A binder at this site had to suit a surface where greasy side chains lay among acidic and polar ones. Covering the former can favor binding, but shutting the latter away from water carries a cost unless they find new partners. The target was a bacterial carrier domain-containing protein, possibly a single domain of it, and the binder was a nanobody.

Target sequence: MKHEQLVREFFARNAASSLPEGQDGLDVYYLDAGLIDSFGIVTMISDFESALGITFTAEDMQSYEFQTVGGLIGILDRLAASSAA

Starting nanobody: QVQLVESGGGLVQAGGSLRLSCAASGRTDILYAMGWFRQAPGKEREFVAAIELSGGSTYYADSVKGRFTISRDNAKNTVYLQMNSLKPEDTAVYYCAAAIMIGDPRRESYYIYWGQGTQVTVSS

This is the structural model for those sequences.
């Protein structure tokens, strides 16, 4: 997972509580768990698009993967790899 | 990214009808669902109705089933709430909201974009 640290740093800066370490943190449903609110989602999208030069698609955002920390990392890894190609 | 603008609110007598509109602009291709919430003075904001934009599935609060109908016009990125058989208890500020993620359409936290609200007042 190339972008795990980037994502964990985002949540460290912006979340109401800390993520568990390891796989337990990756399985967190960050909006449902209250880690960030709806305003935080807007910030998250903007920050990652700017930092990585990527654009989230509707398909990405509406996927089940987009709901968890680990799934989000996977989407970022895929989008960043496509952009670099 | 996305702006929501409500319209159609106003004063109406009990038993009457109103149609609310919510126009979405900006990056509307990312929207998964749109819905309506309402807040009466001194009460918590509550779910009214929602529609999934790709599948057309609709959801209603029990208090409005059979009286309110949510619909959409994809050509204008607009969602409508047809409110029939209005009661004084329907008096509230009605908010349009939009979600980009799959989730529970009845939960307030599901929606990340919100309009400014439109007042609906139902007189006896």
């Amino acid at each position: 997972m190339k972008h795990e640290q980037l994502v964990r740093e985002f949540f460290a800066r912006n979340a109401a509580s800390s993520l568990p370490e390891g796989q337990d943190g990756l399985d967190v449903y960050y909006l449902d768990a209250g880690l960030i609110d709806s305003f935080g989602i807007v910030t998250m999208i903007s920050d990652f698009e700017s930092a990585l030069g990527i654009t989230f698609t509707a398909e990405d955002m509406q996927s089940y993967e987009f709901q968890t920390v680990g799934g989000l990392i996977g989407i970022l890894d895929r989008l960043a790899a496509s952009s670099a190609a | 990214q996305v702006q929501l603008v409500e319209s159609g609110g106003g004063l109406v007598q009990a038993g009457g009808s109103l149609r609310l509109s919510c126009a979405a602009s900006g990056r509307t291709d990312i929207l998964y669902a749109m819905g309506w919430f309402r807040q009466a003075p001194g009460k918590e904001r509550e779910f009214v109705a929602a529609i999934e934009l790709s599948g057309g599935s609709t959801y209603y609060a029990d208090s409005v089933k059979g009286r309110f109908t949510i619909s959409r016009d994809n050509a204008k990125n607009t969602v409508y709430l047809q409110m029939n058989s209005l009661k004084p208890e329907d008096t509230a500020v009605y908010y349009c909201a939009a979600a980009i993620m799959i989730g529970d359409p009845r939960r307030e936290s599901y929606y990340i974009y919100w309009g400014q609200g439109t007042q609906v007042t139902v007189s006896s």

Residues are numbered sequentially along each chain, not by an antibody scheme, and every edit was to the nanobody. All structures and effects came from comparing computed models of the complex, not from measurement.

At the start, the nanobody's CDR1 loop met the target's E49, F56, M61 and Q62. Its CDR3 loop also reached M61 and Q62, along with D32, the stretch from S38 to V42, F66 and Q67.

## Candidate 1: I112N

I112, in CDR3, rested against the target's S38, I41 and V42. With asparagine there, predicted binding was much stronger, and this became the best design so far. N112 formed a hydrogen bond to the backbone of S38, as did the backbone of its neighbor Y111, while the binder's I100 and M101 gained contact with the target's I41. The amide probably satisfied a polar group that isoleucine could only cover.

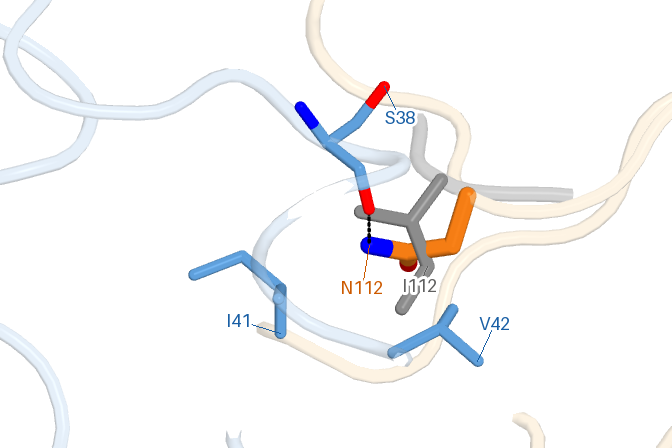
I112N beside the target's S38, I41 and V42, with the old side chain gray, the new one orange and target residues blue. These views use one predicted model apiece and draw its polar contacts as dashes; the description keeps to bonds found in a majority of the models.

## Candidate 2: I100Y

Tyrosine replaced CDR3's I100, which lay against the target's I41. The candidate ranked far lower. It could not be placed on the target with confidence, so its contacts offered no explanation, though a large ring may not have fitted the space.

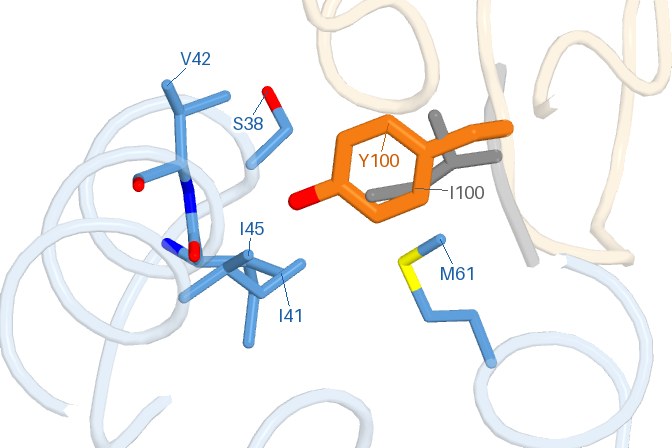
I100Y with the target's S38, I41, V42, I45 and M61.

## Candidate 3: Y113V

The ring of Y113, in CDR3, leaned on the target's V42. Exchanging it for valine gave much weaker predicted binding. V113 only grazed V42, and although the binder's N112 gained packing against S38, I100 lost its contact with I41. Valine was hydrophobic but probably too short to replace the ring.

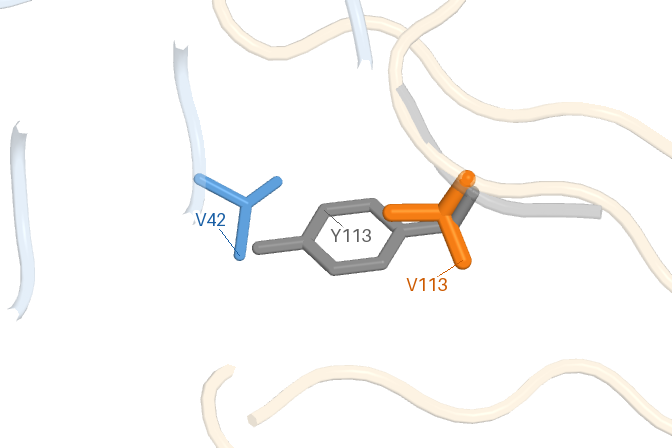
Y113V with the target's V42.

## Candidate 4: M101S

CDR3's M101 nestled among the target's I41, F66 and Q67. The serine version was expected to be a far weaker binder. No reliable arrangement of the complex emerged, but a short, polar side chain would plausibly have left that space unfilled.

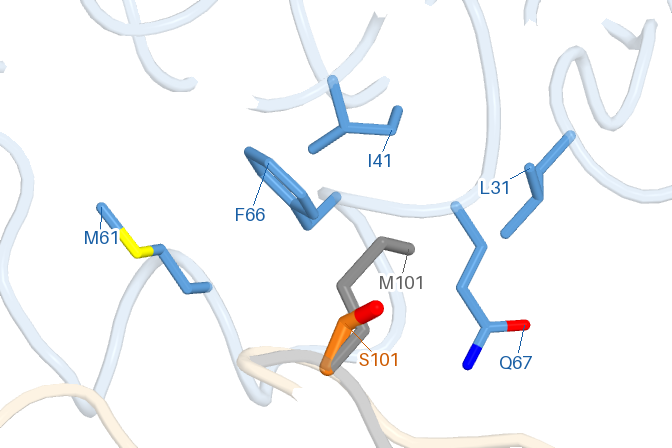
M101S with the target's L31, I41, M61, F66 and Q67.

## Candidate 5: M101W

The same methionine, touching the target's I41, F66 and Q67, became tryptophan. This candidate ranked far lower, and its position on the target was also uncertain. Taken with serine, the result suggested that shape mattered as well as greasiness: methionine can bend into a space that a rigid double ring cannot.

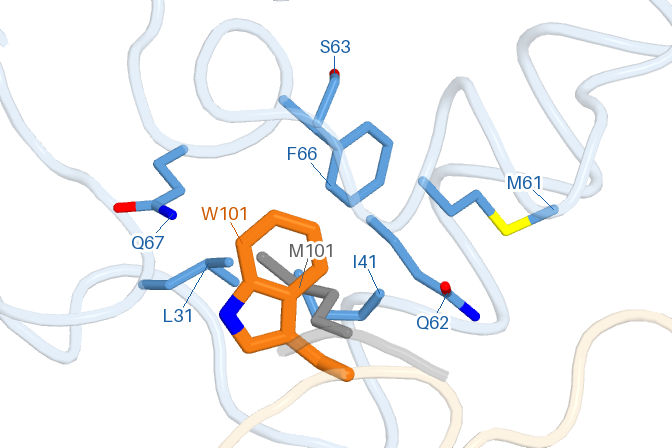
M101W with the target's L31, I41, M61, Q62, S63, F66 and Q67.

## Candidate 6: I102L

I102, in CDR3, contacted the target's Q62. With its isomer leucine, the nanobody was predicted to bind more tightly, and the edit joined I112N in the best design so far. L102 kept Q62 and also reached the target's Y64. Leucine branches farther from the backbone, which may have brought it up to that ring.

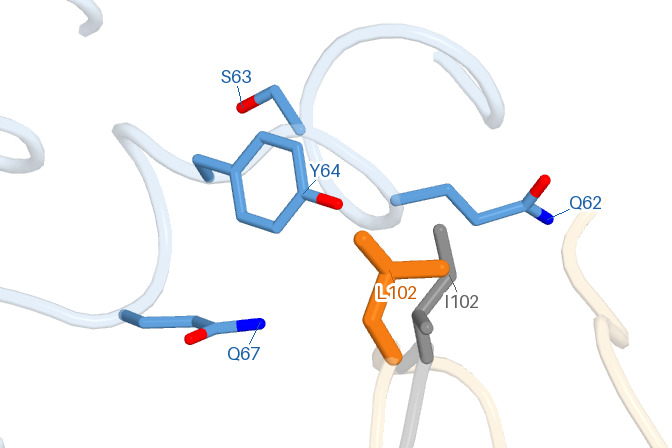
I102L with the target's Q62, S63, Y64 and Q67.

## Candidate 7: Y113V

Valine was tried at 113 again, now alongside L102, where tyrosine still lay on the target's V42. Predicted binding was much weaker. V113 held no consistent contact with the target, again pointing to insufficient reach.

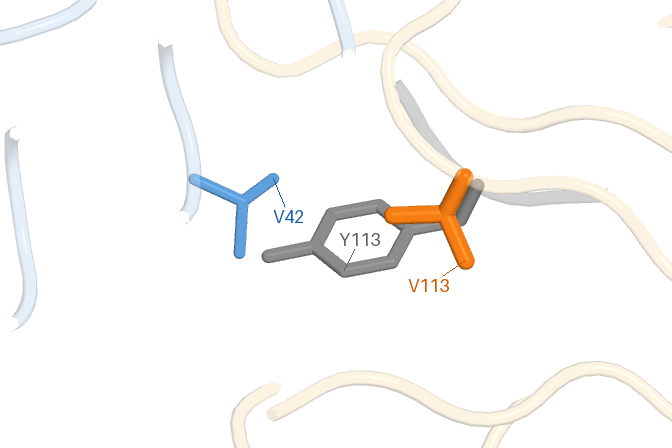
Y113V with the target's V42.

## Candidate 8: Y113H

Histidine took the place of Y113 over the target's V42. The candidate was predicted to bind more weakly, though the drop was smaller than with valine. H113 maintained the contact, and the binder's Y110 gained packing on the target's L31 and a hydrogen bond to D32. A smaller, more polar ring was probably a poorer partner for V42.

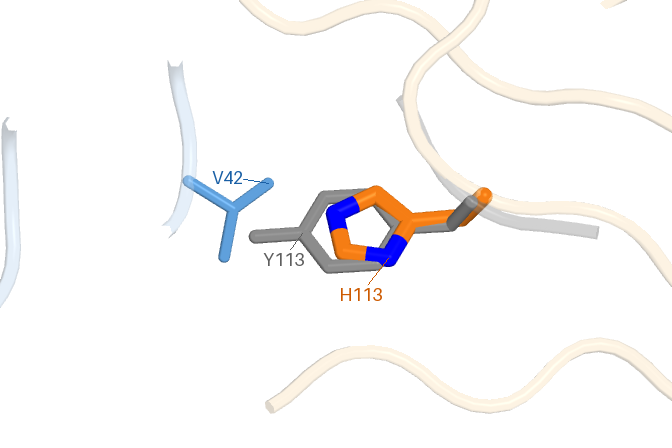
Y113H with the target's V42.

## Candidate 9: R27Y

In CDR1, R27 formed a salt bridge with the target's E49 and a hydrogen bond to the backbone of F56. With tyrosine instead, the design ranked far lower. Y27 found no lasting partner, and the binder's I100 lost the target's M61. New contacts from M101, L102 and N112 to the target's L31, Q67 and V42, respectively, did not compensate. The neutral ring presumably could not replace arginine's charge and hydrogen bonding.

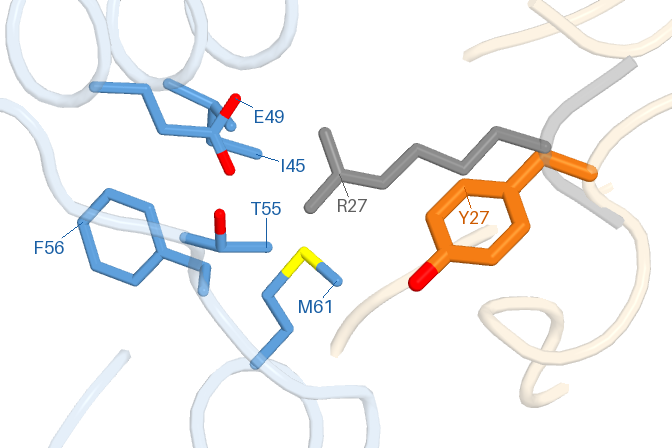
R27Y with the target's I45, E49, T55, F56 and M61.

## Candidate 10: N112I

This edit restored isoleucine in place of N112, which was hydrogen-bonded to the target's S38 backbone. Predicted binding became much weaker. I112 lay against S38, I41 and V42, and the binder's M101 gained the target's L31. However, Y111 lost its hydrogen bond to S38, and framework residue W114 lost the target's F39. Asparagine seemed to help seat its neighbors as well as itself.

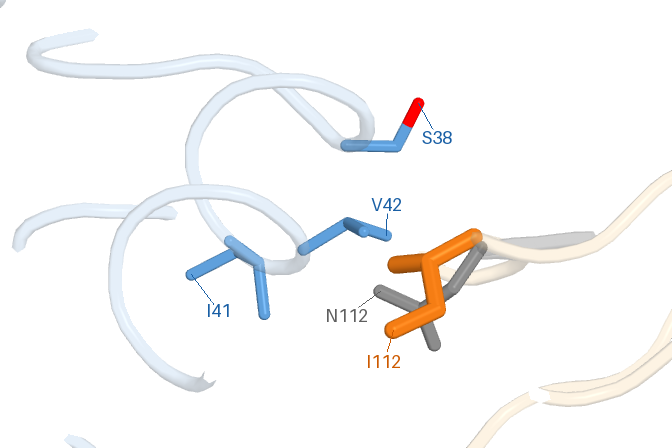
N112I with the target's S38, I41 and V42.

## Candidate 11: I100D

I100, which in the best design so far touched the target's M61, was changed to aspartate. A far weaker binder was expected. The modelled placement was too uncertain to interpret, but burying a charge among nonpolar side chains is generally costly.

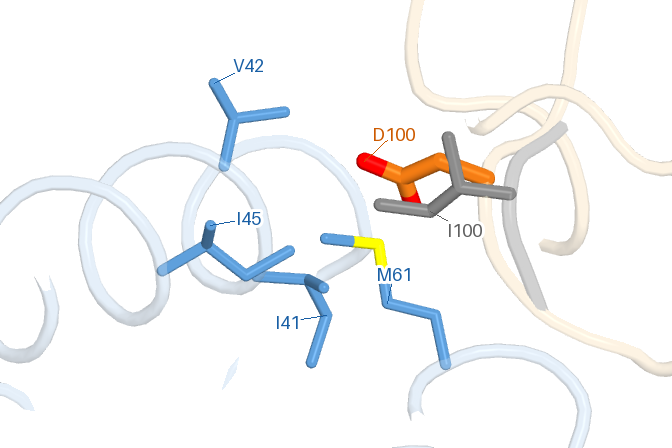
I100D, laid onto the earlier design's pose, with the target's I41, V42, I45 and M61.

## Candidate 12: S109K

CDR3's S109 only brushed the target's L31 and S38. Lysine there made predicted binding stronger, and S109K was carried forward with I112N and I102L. K109 formed a salt bridge with the target's D32. The binder's Y110 also gained a hydrogen bond to D32, and both it and M101 settled against L31. Lysine's length and positive charge likely let it engage an acid that serine had left alone.

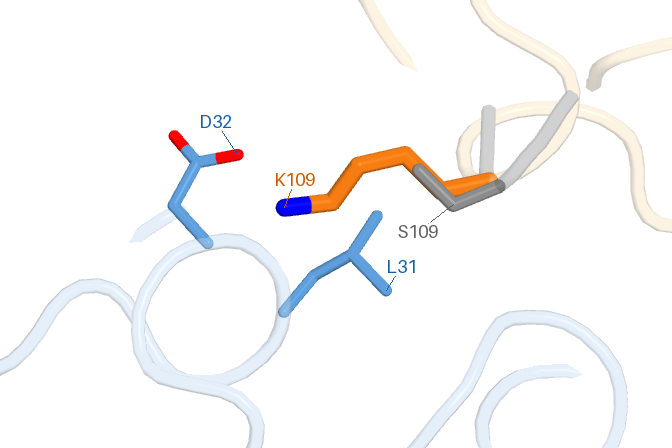
S109K with the target's L31 and D32.

## Candidate 13: R27W

Tryptophan replaced R27, the partner of the target's E49 and F56 backbone. The nanobody was predicted to bind more weakly. W27 made only glancing contact with E49. As with tyrosine, aromatic bulk appeared to be no substitute for the charge pair and hydrogen bond.

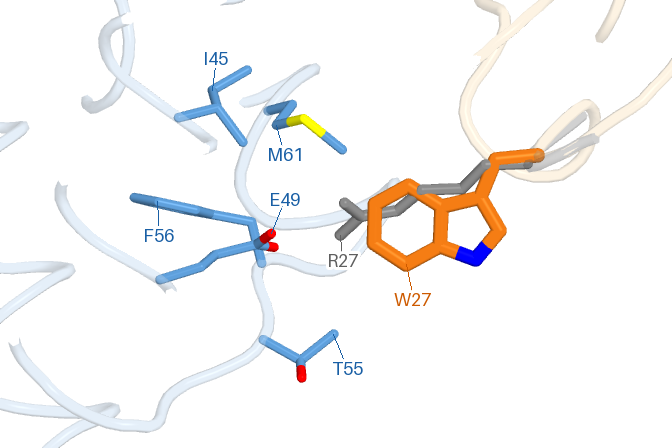
R27W with the target's I45, E49, T55, F56 and M61.

## Candidate 14: Y113R

Y113, still resting on the target's V42, became arginine. The candidate ranked far lower. R113 scarcely met V42, so length alone was apparently not enough, and a flexible, charged side chain probably suited this nonpolar spot poorly.

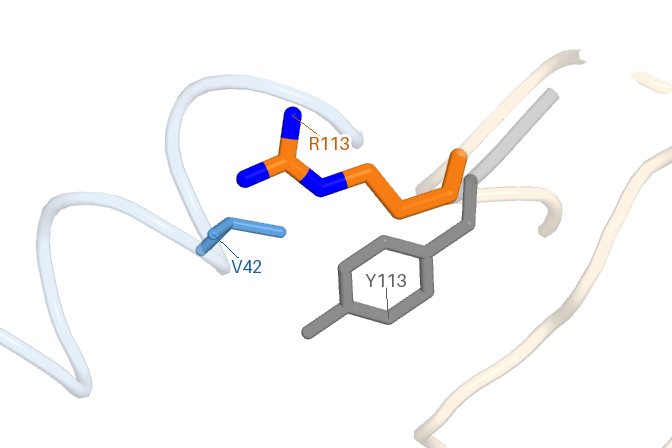
Y113R with the target's V42.

## Candidate 15: Y113F

Phenylalanine removed just the hydroxyl from the ring covering the target's V42. Predicted binding was essentially unchanged, and the best design so far kept tyrosine. F113 preserved the contact. Together with valine, histidine and arginine, this suggested that the six-membered aromatic ring mattered and the hydroxyl added little.

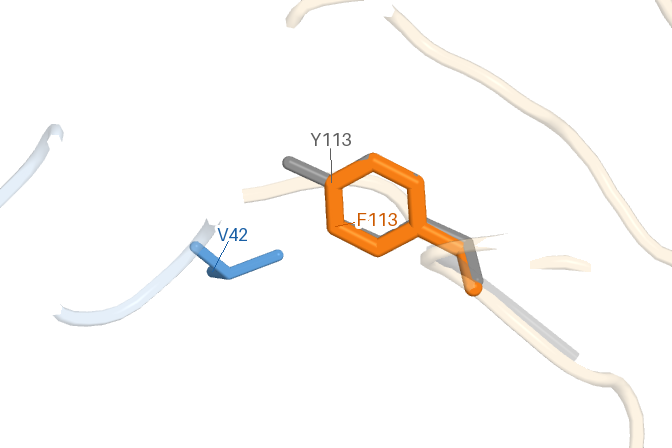
Y113F with the target's V42.

## Candidate 16: N112I

Isoleucine was tried at 112 with K109 present, where asparagine now touched the target's V42 as well as bonding to the S38 backbone. The result was expected to be a much weaker binder. I112 again pressed against S38, I41 and V42, while the binder's W114 lost the target's F39. Once more, nonpolar contact did not seem to repay the lost hydrogen bond.

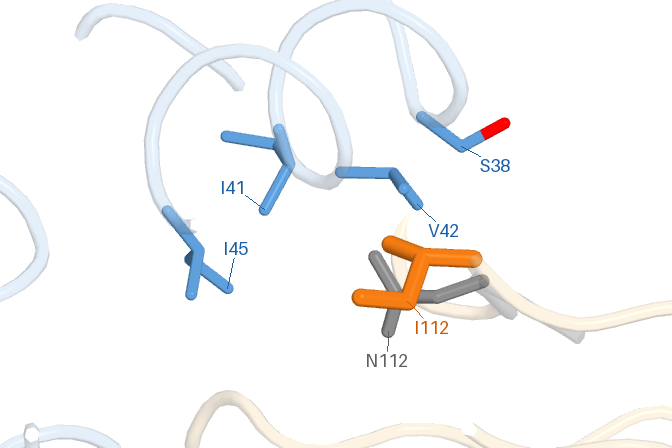
N112I with the target's S38, I41, V42 and I45.

## Candidate 17: L102I

L102, which touched the target's Q62 and Y64, was returned to isoleucine. The candidate ranked about level, and leucine was retained. I102 kept Q62 but lost Y64. The contacts did not explain why this cost nothing evident, and leucine's earlier advantage may have depended on the rest of the loop.

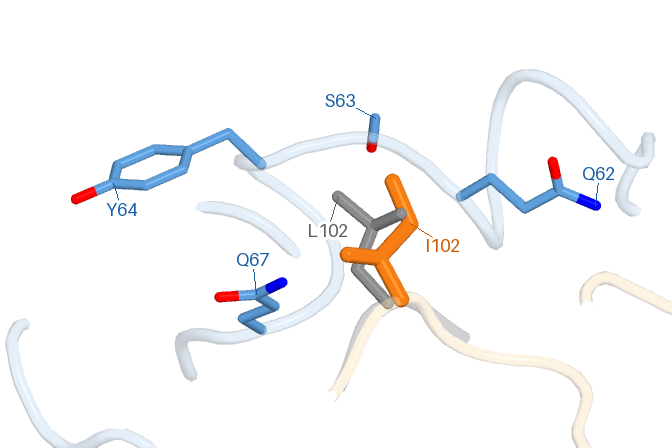
L102I with the target's Q62, S63, Y64 and Q67.

## Candidate 18: I100T

Threonine replaced I100 beside the target's M61. Predicted binding was far weaker, and no dependable bound arrangement was found. Threonine branches like isoleucine but is smaller and polar. With tyrosine and aspartate, it suggested a need for a nonpolar side chain of about isoleucine's size.

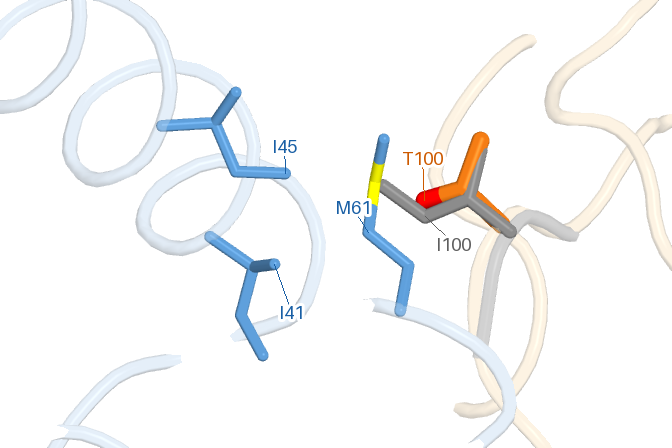
I100T, laid onto the earlier design's pose, with the target's I41, I45 and M61.

## The resulting design

The best design overall was candidate 12, carrying I102L, S109K and I112N, all in CDR3. It ranked far higher than the starting nanobody, and its interface was predicted with confidence.

Final nanobody: QVQLVESGGGLVQAGGSLRLSCAASGRTDILYAMGWFRQAPGKEREFVAAIELSGGSTYYADSVKGRFTISRDNAKNTVYLQMNSLKPEDTAVYYCAAAIMLGDPRREKYYNYWGQGTQVTVSS

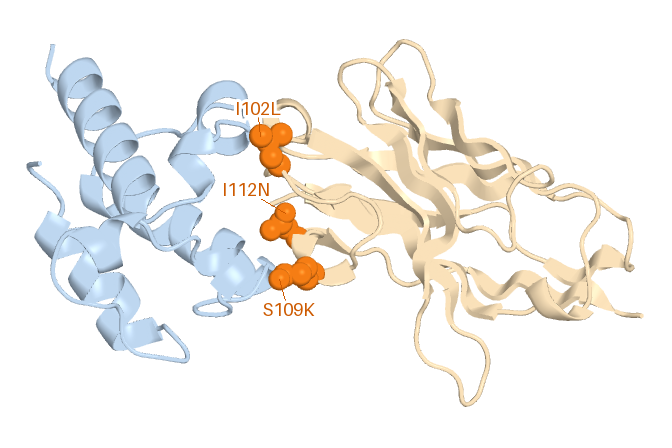
The whole final complex, with the target pale blue, the binder pale orange and the side chains that differ from the start as orange spheres.

## What this target wanted

The predictions favored nonpolar side chains of particular shapes. These were the binder's I100 against the target's M61, a flexible M101 among L31, I41, F66 and Q67, and tyrosine or phenylalanine at 113 over V42. Leucine at 102 reached the target's Q62 and Y64, though its edge over isoleucine was uncertain.

They also favored specific polar partners: the binder's R27 for the target's E49 and F56 backbone, K109 for D32, and N112 for the S38 backbone. The binder's I30, Y32, Y110, Y111 and W114 contributed contacts too, but were never edited.

The models argued against polar, charged or bulky replacements at 100, much smaller or bulkier ones at 101, and losing the six-membered ring at 113. They also disfavored trading the polar interactions at 27 and 112 for aromatic or greasy side chains, even where, as at 112, the replacement touched more of the target.